# Designing an antibody against a bacterial single-stranded DNA-binding protein

The surface this antibody covers is a stretch of β-strands and adjoining loops, where two tryptophans lie among many charged side chains. It belongs to the single-stranded DNA-binding protein of Pseudomonadota.

Target sequence: MSNEFRGTGNLGDNPTLKTVLVKGEDRKVAEIRVFFDEYKPDGQGGFEQSGGFWMNASVWDKRGEDVAQHLRKGARVHIAGRLAEQEWTDKESGEVRKTMQLNADDVYLSLSRLEEVKFRPKAQEVGA

Starting antibody Fv: VH: QVQLQQSGPRLVRPSQTLSLTCAISGDSITDSDYWWSWIRQSPSRGLEWLGRTNPSQTGGNKYAVSVESRITVNPDTSRNQFTLQLNSVTPEDTALYYCAREDNRIPRSSVLYYWGQGTLVTVSS VL: QSALTQPASVSGSPGQSITISCTGTSSDIGGGDFVHWYQQHPDKAPKVLLYEDSRRRSGVSSRFSGSKSGNTASLTISGLQAEDQADYHCQSYDPDLGSVFGGGTKLTVL

Modelled complex:
Amino acid sequence: MSNEFRGTGNLGDNPTLKTVLVKGEDRKVAEIRVFFDEYKPDGQGGFEQSGGFWMNASVWDKRGEDVAQHLRKGARVHIAGRLAEQEWTDKESGEVRKTMQLNADDVYLSLSRLEEVKFRPKAQEVGA
Amino acid sequence: QVQLQQSGPRLVRPSQTLSLTCAISGDSITDSDYWWSWIRQSPSRGLEWLGRTNPSQTGGNKYAVSVESRITVNPDTSRNQFTLQLNSVTPEDTALYYCAREDNRIPRSSVLYYWGQGTLVTVSS
Amino acid sequence: QSALTQPASVSGSPGQSITISCTGTSSDIGGGDFVHWYQQHPDKAPKVLLYEDSRRRSGVSSRFSGSKSGNTASLTISGLQAEDQADYHCQSYDPDLGSVFGGGTKLTVL
């Protein structure tokens, strides 16, 4: 059992894709920084931001490669994943620091602001 | 302890390429926690971030818009160093150039804890 | 010229407090990106004093403090001392421009 997270927000920068050695094998991981916002009515027929927070999300393997290939700064996404708090020592300040790490299971692109979507060709059907 | 040691020519003629090297000790250029950056300083522009690299990350290089058509920052993993190349220089590129380690342990923090010693580059004929 | 705006100079007498401002936009400071503060003495590289808005680097006096509200960050130096005479630079991040600096502030201790 892990702490599940689901949230919608915008990428604050382009994804980065790095290769990490895990138990002798290279694995790909995309890192995205997402602002998960909250909005409320402003009393004048519009909306205003009522809160939000930045979080770094990691997207492993093929999903990570797809994120890095297709998403850019400003993309609005819904992320389903798991939260974990990680401790690390900040040698520059001498403090033990805690950061929240979001390990994304899935990243979904919101359709708002899209102008065009192109799909990969449909695979040919295999006869049964 | 992390140290950044700069080297390169101090006089460059207009239209040539400015090339500086920053050698890293006490850390690896492939450490994914950091970016490796160049900054310059002049009386008229103050501190100006130029760009960054990390060979362990694809899509992580970024260059300042003011120089993006002329700049390249190249890592050299075998020598644990990185270079600045700035093409087609003019006297306006005269500045004190620094390399620095840009922190990425908190994404977009970009704090510069460690700086090279600085290299004053003069561009004149 | 610089993406972040700082006063060109500030002065104060020993023992006083002074504040140096750093104003950006909604795309950097106002977008929630951190502000860092550097001290630079003549002929030396900048040294970080404060990072991530208000965190002091190990060894930095508690006389130095930072705050941020909206598009503006502030560095406050209390109990001003002669060795505080230096240039002070703020830095933030803009997703389009990368790292951005203020124009710098020369602090004179009278």
């Amino acid at each position: 059992m892990s702490n599940e997270f689901r949230g919608t927000g915008n990428l604050g920068d382009n994804p980065t894709l790095k290769t990490v050695l895990v138990k002798g094998e290279d694995r790909k991981v995309a890192e995205i920084r997402v602002f998960f916002d909250e909005y409320k009515p402003d009393g004048q027929g519009g909306f205003e931001q009522s809160g939000g927070f930045w979080m770094n999300a990691s997207v492993w393997d093929k999903r990570g490669e797809d994120v890095a290939q297709h998403l850019r700064k400003g993309a609005r996404v819904h992320i389903a994943g798991r939260l974990a708090e990680q401790e690390w020592t900040d040698k520059e300040s001498g403090e033990v620091r805690k950061t929240m790490q979001l390990n994304a299971d899935d990243v979904y692109l919101s359709l708002s602001r899209l102008e065009e979507v192109k799909f990969r060709p449909k695979a040919q059907e295999v006869g049964a | 302890q992390v140290q950044l040691q700069q080297s390169g020519p101090r006089l460059v003629r207009p239209s040539q390429t400015l090339s500086l090297t920053c050698a890293i000790s006490g850390d690896s250029i492939t450490d994914s926690d950091y970016w490796w950056s160049w900054i310059r300083q002049s009386p008229s522009r103050g501190l100006e971030w130029l760009g960054r690299t990390n060979p362990s990350q694809t899509g992580g290089n970024k260059y300042a818009v003011s120089v993006e058509s002329r700049i390249t920052v190249n890592p050299d993993t075998s020598r644990n160093q990185f270079t600045l190349q700035l093409n087609s220089v003019t006297p306006e590129d005269t500045a004190l150039y620094y390399c620095a380690r840009e922190d990425n342990r908190i994404p977009r923090s970009s704090v510069l804890y460690y700086w090279g010693q600085g290299t004053l580059v003069t561009v004149s004929s | 010229q610089s993406a972040l705006t700082q006063p060109a100079s500030v002065s104060g007498s020993p023992g006083q407090s002074i504040t140096i401002s750093c104003t950006g936009t909604s795309s950097d400071i106002g977008g929630g990106d951190f502000v860092h503060w550097y001290q630079q003495h003549p002929d030396k590289a900048p040294k970080v004093l404060l990072y991530e808005d208000s965190r002091r680097r190990s060894g930095v006096s508690s006389r130095f403090s930072g705050s941020k509200s909206g598009n503006t960050a502030s560095l406050t130096i209390s109990g001003l001392q002669a060795e505080d005479q230096a240039d002070y630079h703020c830095q933030s991040y803009d997703p389009d421009l990368g790292s951005v600096f203020g124009g710098g502030t020369k602090l004179t201790v009278l």

All structures here, and all verdicts on whether a mutation strengthens, weakens or maintains binding, are computed rather than measured. H: marks the heavy chain and L: the light chain, while residues without a prefix belong to the target. Numbering is sequential along each chain. Each mutant is made from the incumbent, the best design so far, and compared with it.

## 1. L:G31D

Problem: What happens when a glycine in CDR-L1 becomes aspartate?

Solution: L:G31D ties with the incumbent by the score and is not kept. The glycine only grazes target W54, whereas the aspartate rests against it and adds a backbone hydrogen bond. However, H:K62 loses its salt bridge to D13 and H:R108 leaves W54, so gains and losses may cancel.

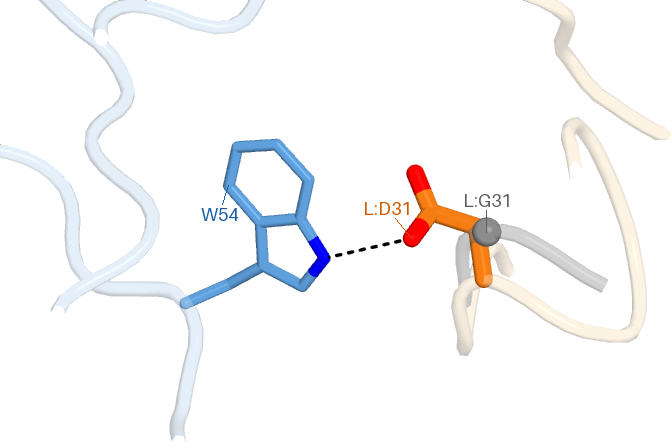
L:G31D beside target W54, with the old residue in gray, the new one in orange and the target in blue. Only one of the repeated predictions is pictured each time, with dashes for its possible hydrogen bonds; the discussion ignores those that don't recur across predictions.

## 2. L:Y93K

Problem: How does lysine fare in place of a CDR-L3 tyrosine?

Solution: By the score, L:Y93K is inferior, and the tyrosine stays. It hydrogen-bonds to target D13. Lysine might seem a natural partner for that acid, but the mutant cannot be placed reliably on the target. Perhaps the rigid ring positions a polar group in a way a flexible chain cannot.

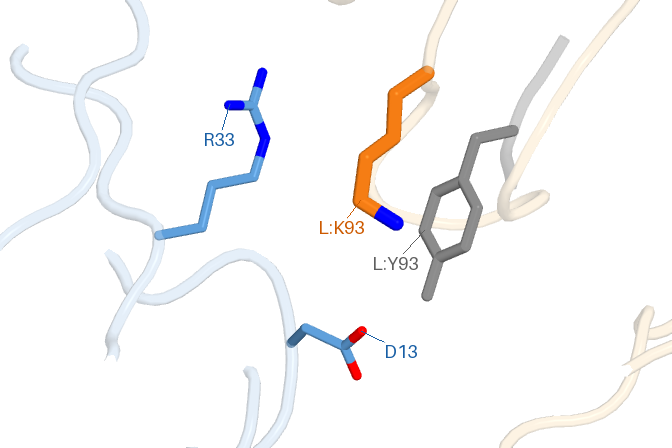
L:Y93K with target D13 and R33.

## 3. L:E52W

Problem: Suppose a CDR-L2 glutamate becomes tryptophan. What follows?

Solution: L:E52W is far inferior by the score and is discarded. The glutamate forms a salt bridge with target R97, and the mutant yields no trustworthy bound arrangement. Lost charge, added bulk or both could be responsible.

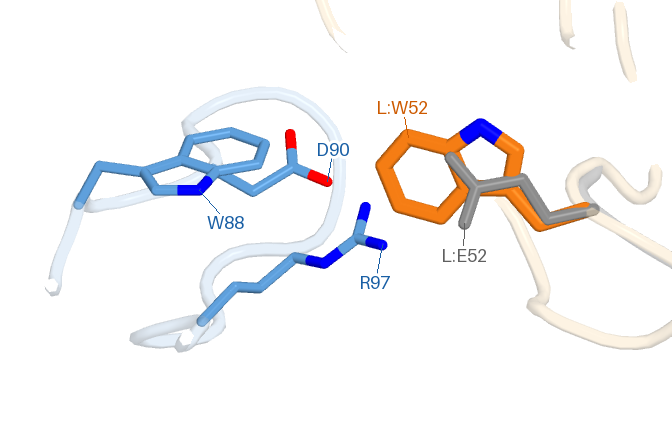
L:E52W laid onto the earlier design's pose, with target W88, D90 and R97.

## 4. H:D31N and H:R105H

Problem: Aspartate becomes asparagine in CDR-H1, and arginine becomes histidine in CDR-H3. What is the net effect?

Solution: The pair is about level by the score, and neither is retained. H:31 has no lasting target contact in either form. Histidine at H:105 still lies against W88 but lacks the arginine's salt bridge to D90, and H:R108 loses contact with W54. That bridge appears dispensable, at least in this combination.

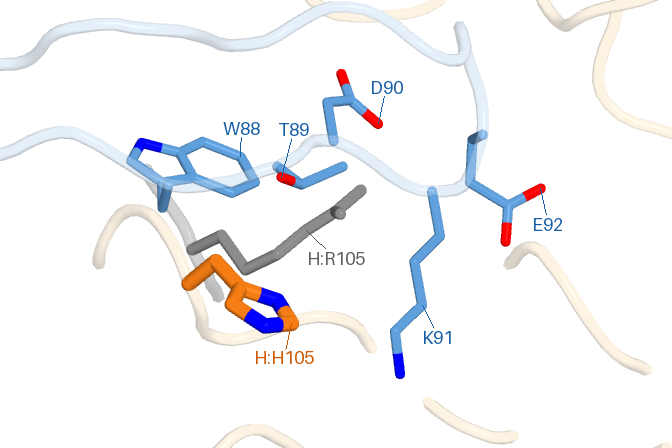
H:R105H with target W88, D90 and nearby residues.

## 5. H:G59R

Problem: What does a long, positive side chain do at a CDR-H2 glycine?

Solution: H:G59R leaves the score essentially unchanged, so the incumbent stands. Glycine brushes target P15 and T16, while arginine reaches the backbone of A68 and hydrogen-bonds to it. H:S32 and H:T58 gain packing against K18 and L17, respectively. Possible repulsion from nearby R72, and the loss of the H:R108 contact with W54, may offset these additions.

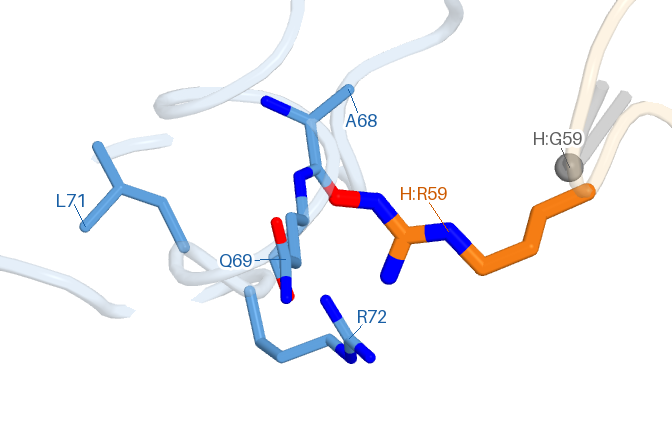
H:G59R with target A68, Q69, L71 and R72.

## 6. L:D96E

Problem: Does it matter if a CDR-L3 acid grows by one carbon?

Solution: L:D96E is comparable by the score, and aspartate remains. Both acids form a salt bridge with target K73, whose flexible side chain probably accommodates the difference in reach.

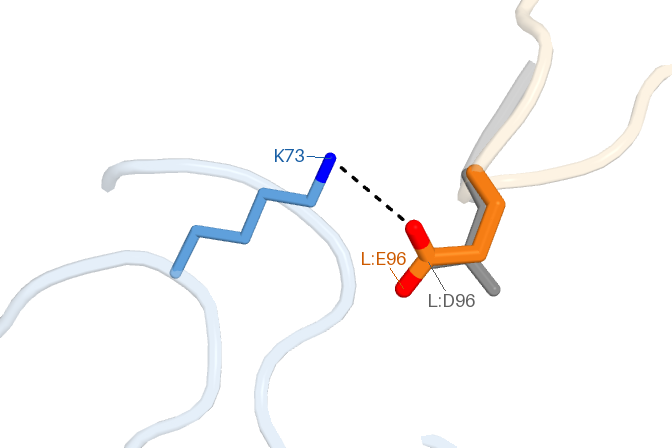
L:D96E and target K73, with the old binder laid onto the new pose.

## 7. H:R108F

Problem: What comes of exchanging a CDR-H3 arginine for phenylalanine?

Solution: H:R108F is superior by the score and becomes the incumbent. Arginine lies against target R33 and W54, bringing two positive charges together. Phenylalanine keeps both partners and adds M55 and N56. The likely benefit is broader packing without repulsion from R33.

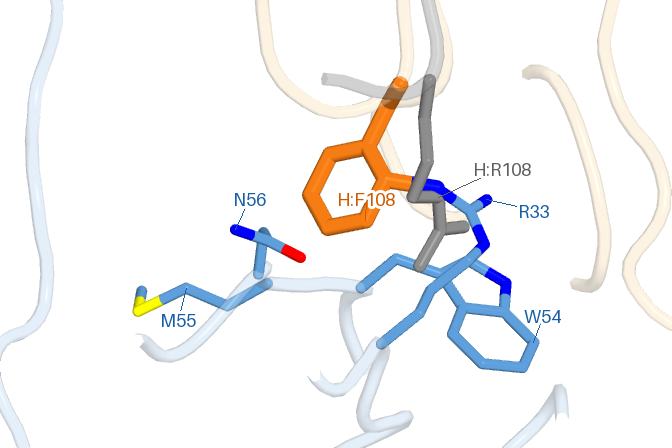
H:R108F with target R33, W54, M55 and N56, the old binder laid onto the new pose.

## 8. L:P95L

Problem: How does the design respond when a CDR-L3 proline becomes leucine?

Solution: L:P95L proves inferior by the score and is dropped. Leucine preserves proline's contacts with target G12 and W54 and adds a backbone hydrogen bond to K73, while L:G31 gains one to W54. Yet H:F108 loses its packing against W54 and M55, which may cost more than the new bonds return.

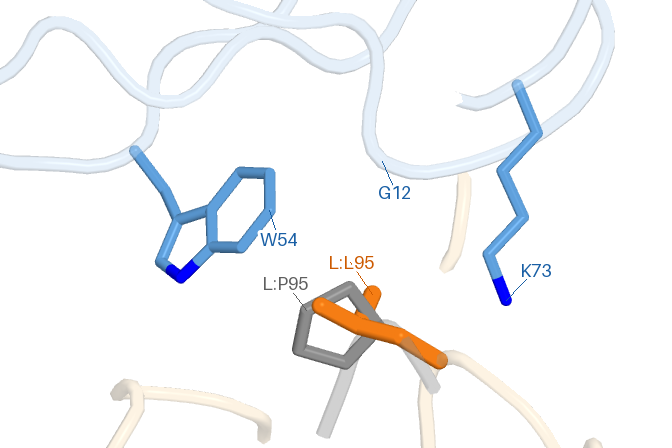
L:P95L with target G12, W54 and K73.

## 9. H:P107Y

Problem: What if a proline in CDR-H3 becomes tyrosine?

Solution: The score puts H:P107Y on a par with the incumbent, which stays. Proline sits against target N56, and tyrosine against T99 instead. One contact seems to replace another of similar worth.

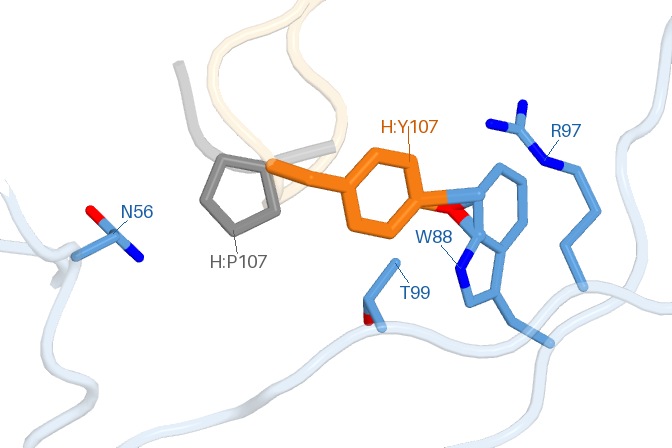
H:P107Y with target N56, W88, R97 and T99.

## 10. H:G60E and H:P107I

Problem: The same proline becomes isoleucine while a CDR-H2 glycine becomes glutamate. Where does this mutant land?

Solution: It is far inferior by the score, and both mutations are rejected. In the incumbent, H:G60 skims target T16 and H:P107 meets N56. The mutant has no dependable placement from which to read contacts. Glutamate might crowd the glycine's site, or branched isoleucine might distort CDR-H3, but the two effects cannot be separated.

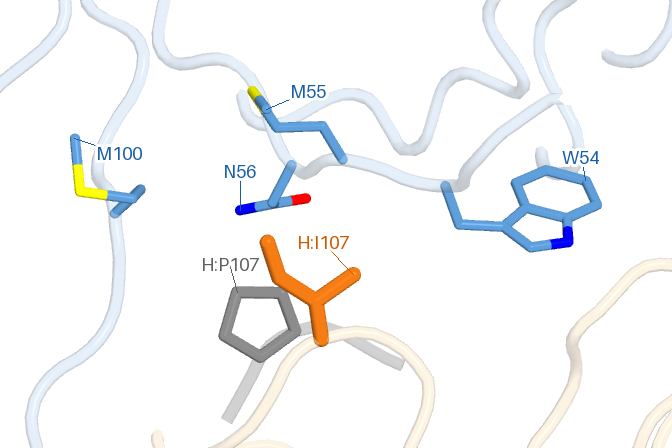
H:P107I with target W54, M55, N56 and M100.

## 11. H:F108G

Problem: What happens when the CDR-H3 phenylalanine gives way to glycine?

Solution: H:F108G is inferior by the score, so phenylalanine is retained. Packing across target R33, W54, M55 and N56 shrinks to a faint touch on R33, and L:Y93 also loses its contact with R33. Since glycine is uncharged too, the ring itself appears to contribute.

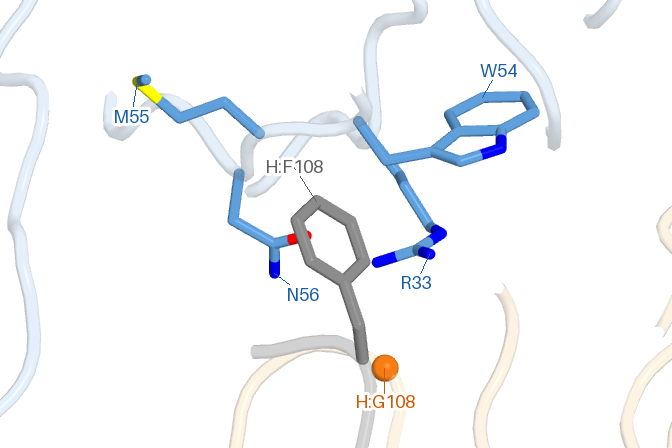
H:F108G with target R33, W54, M55 and N56.

## 12. H:P107S

Problem: How does a small, polar serine compare with the CDR-H3 proline?

Solution: H:P107S is roughly equal by the score and is not adopted. The contact with target N56 disappears, and serine finds no consistent partner. With both serine and tyrosine tolerated here, suspicion in mutant 10 leans toward H:G60E, though isoleucine is never tested alone.

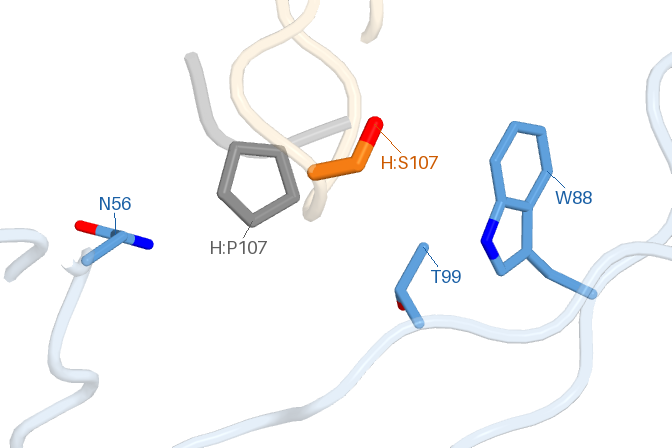
H:P107S with target N56, W88 and T99.

## 13. H:Y113F

Problem: What is the effect of removing the hydroxyl from a CDR-H3 tyrosine?

Solution: Superior by the score, H:Y113F joins H:F108 in the incumbent. Either ring rests against target E92, so the contact changes lie elsewhere. E92 switches its salt bridge from H:R101 to L:R57, L:S58 meets S93, and L:G31 gains a backbone hydrogen bond to W54. H:K62 also no longer sits near the like-charged K73. A subtle resettling of the interface may explain the gain.

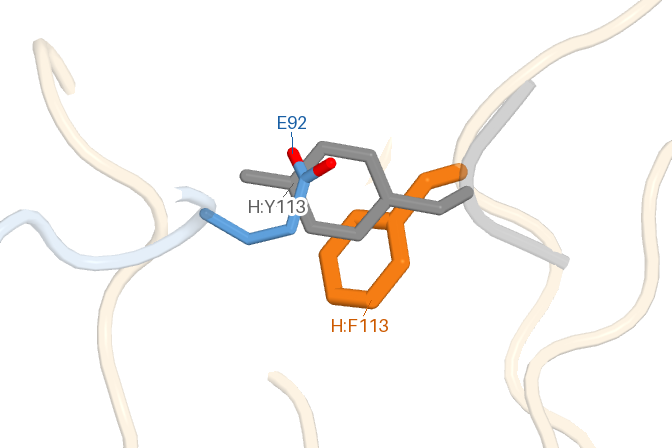
H:Y113F and target E92, with the old binder laid onto the new pose.

## 14. H:S56K

Problem: A CDR-H2 serine becomes lysine. Which way, if any, does the design move?

Solution: By the score, H:S56K is superior, and it is carried forward. Both residues make only glancing contact with target L17, K18 and T19. The sole addition is in the other chain, where L:R55 meets S93. These contacts do not readily explain the result.

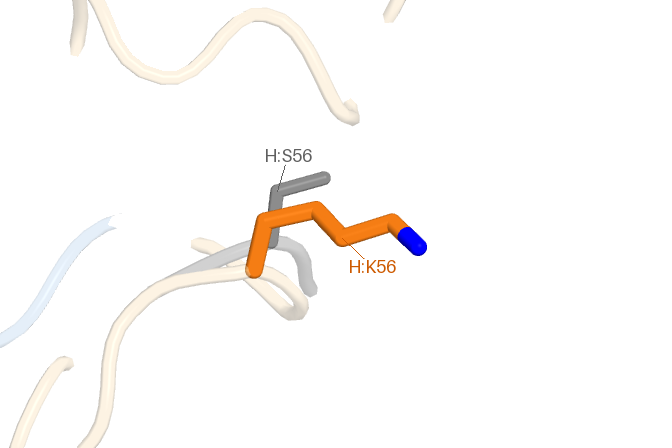
H:S56K, with no target residue close enough to be drawn.

## 15. L:D28N and L:P95R

Problem: What results when a CDR-L1 aspartate becomes asparagine and the CDR-L3 proline becomes arginine?

Solution: The double mutant is superior by the score and takes over as incumbent. L:28 makes no persistent target contact before or after. Proline at L:95 lies against G12, D13 and K73. Arginine lies against G12 and W54 and makes a backbone hydrogen bond to K73, although it approaches the positive R33. Elsewhere, H:G60 gains a backbone-to-backbone bond with P15 and H:F108 reaches T16, while hydrogen bonds from L:G31 to R33 and L:Y93 to D13 disappear.

Leucine makes similar contacts at L:95 in the inferior mutant 8, so those alone are unlikely to explain the gain. Neither mutation can be credited separately.

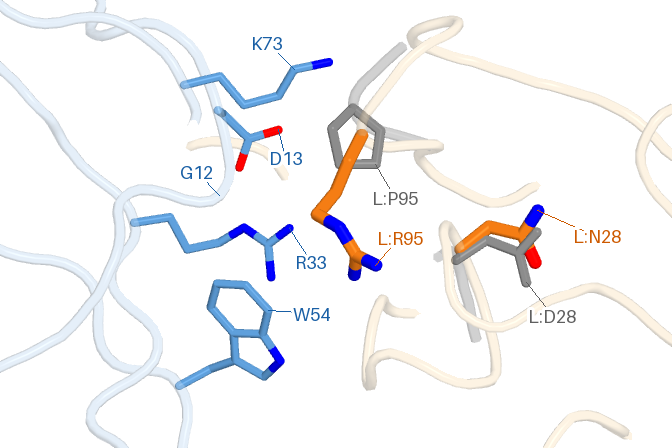
L:P95R and L:D28N with target G12, D13, R33, W54 and K73.

## What this target wants

The best design is mutant 15, carrying H:S56K, H:R108F, H:Y113F, L:D28N and L:P95R. It is far superior to the start by the score, and its interface is predicted with confidence.

Final sequence: VH: QVQLQQSGPRLVRPSQTLSLTCAISGDSITDSDYWWSWIRQSPSRGLEWLGRTNPKQTGGNKYAVSVESRITVNPDTSRNQFTLQLNSVTPEDTALYYCAREDNRIPFSSVLFYWGQGTLVTVSS VL: QSALTQPASVSGSPGQSITISCTGTSSNIGGGDFVHWYQQHPDKAPKVLLYEDSRRRSGVSSRFSGSKSGNTASLTISGLQAEDQADYHCQSYDRDLGSVFGGGTKLTVL

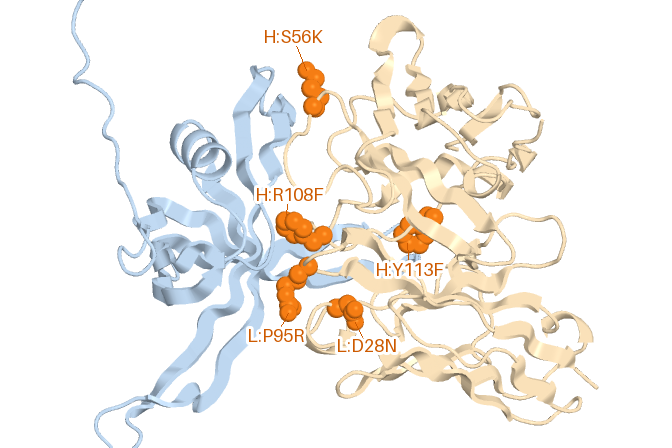
The whole final complex, with the target in pale blue, the binder in pale orange and side chains that differ from the start as orange spheres.

The predictions favor an uncharged aromatic ring at H:108, beside target R33. In the final model it also contacts D13, T16, E31 and I32. They favor phenylalanine over tyrosine at H:113, against E92, which H:Y114 and L:R57 also engage. H:R105 and H:I106 cover W88.

In the light chain, the favored design keeps acids opposite target bases: L:E52 at R97, and either aspartate or glutamate at L:96 for K73. L:N28 and L:R95 are supported only as a pair. In CDR-H2, lysine is preferred to serine at H:56, and the backbones of H:K56, H:T58 and H:G60 pair with those of T19, L17 and P15.

The predictions argue against tryptophan at L:52, lysine for the tyrosine at L:93, leucine at L:95, arginine or glycine at H:108, and H:G60E combined with H:P107I. They also suggest weighing every new contact against what it displaces elsewhere.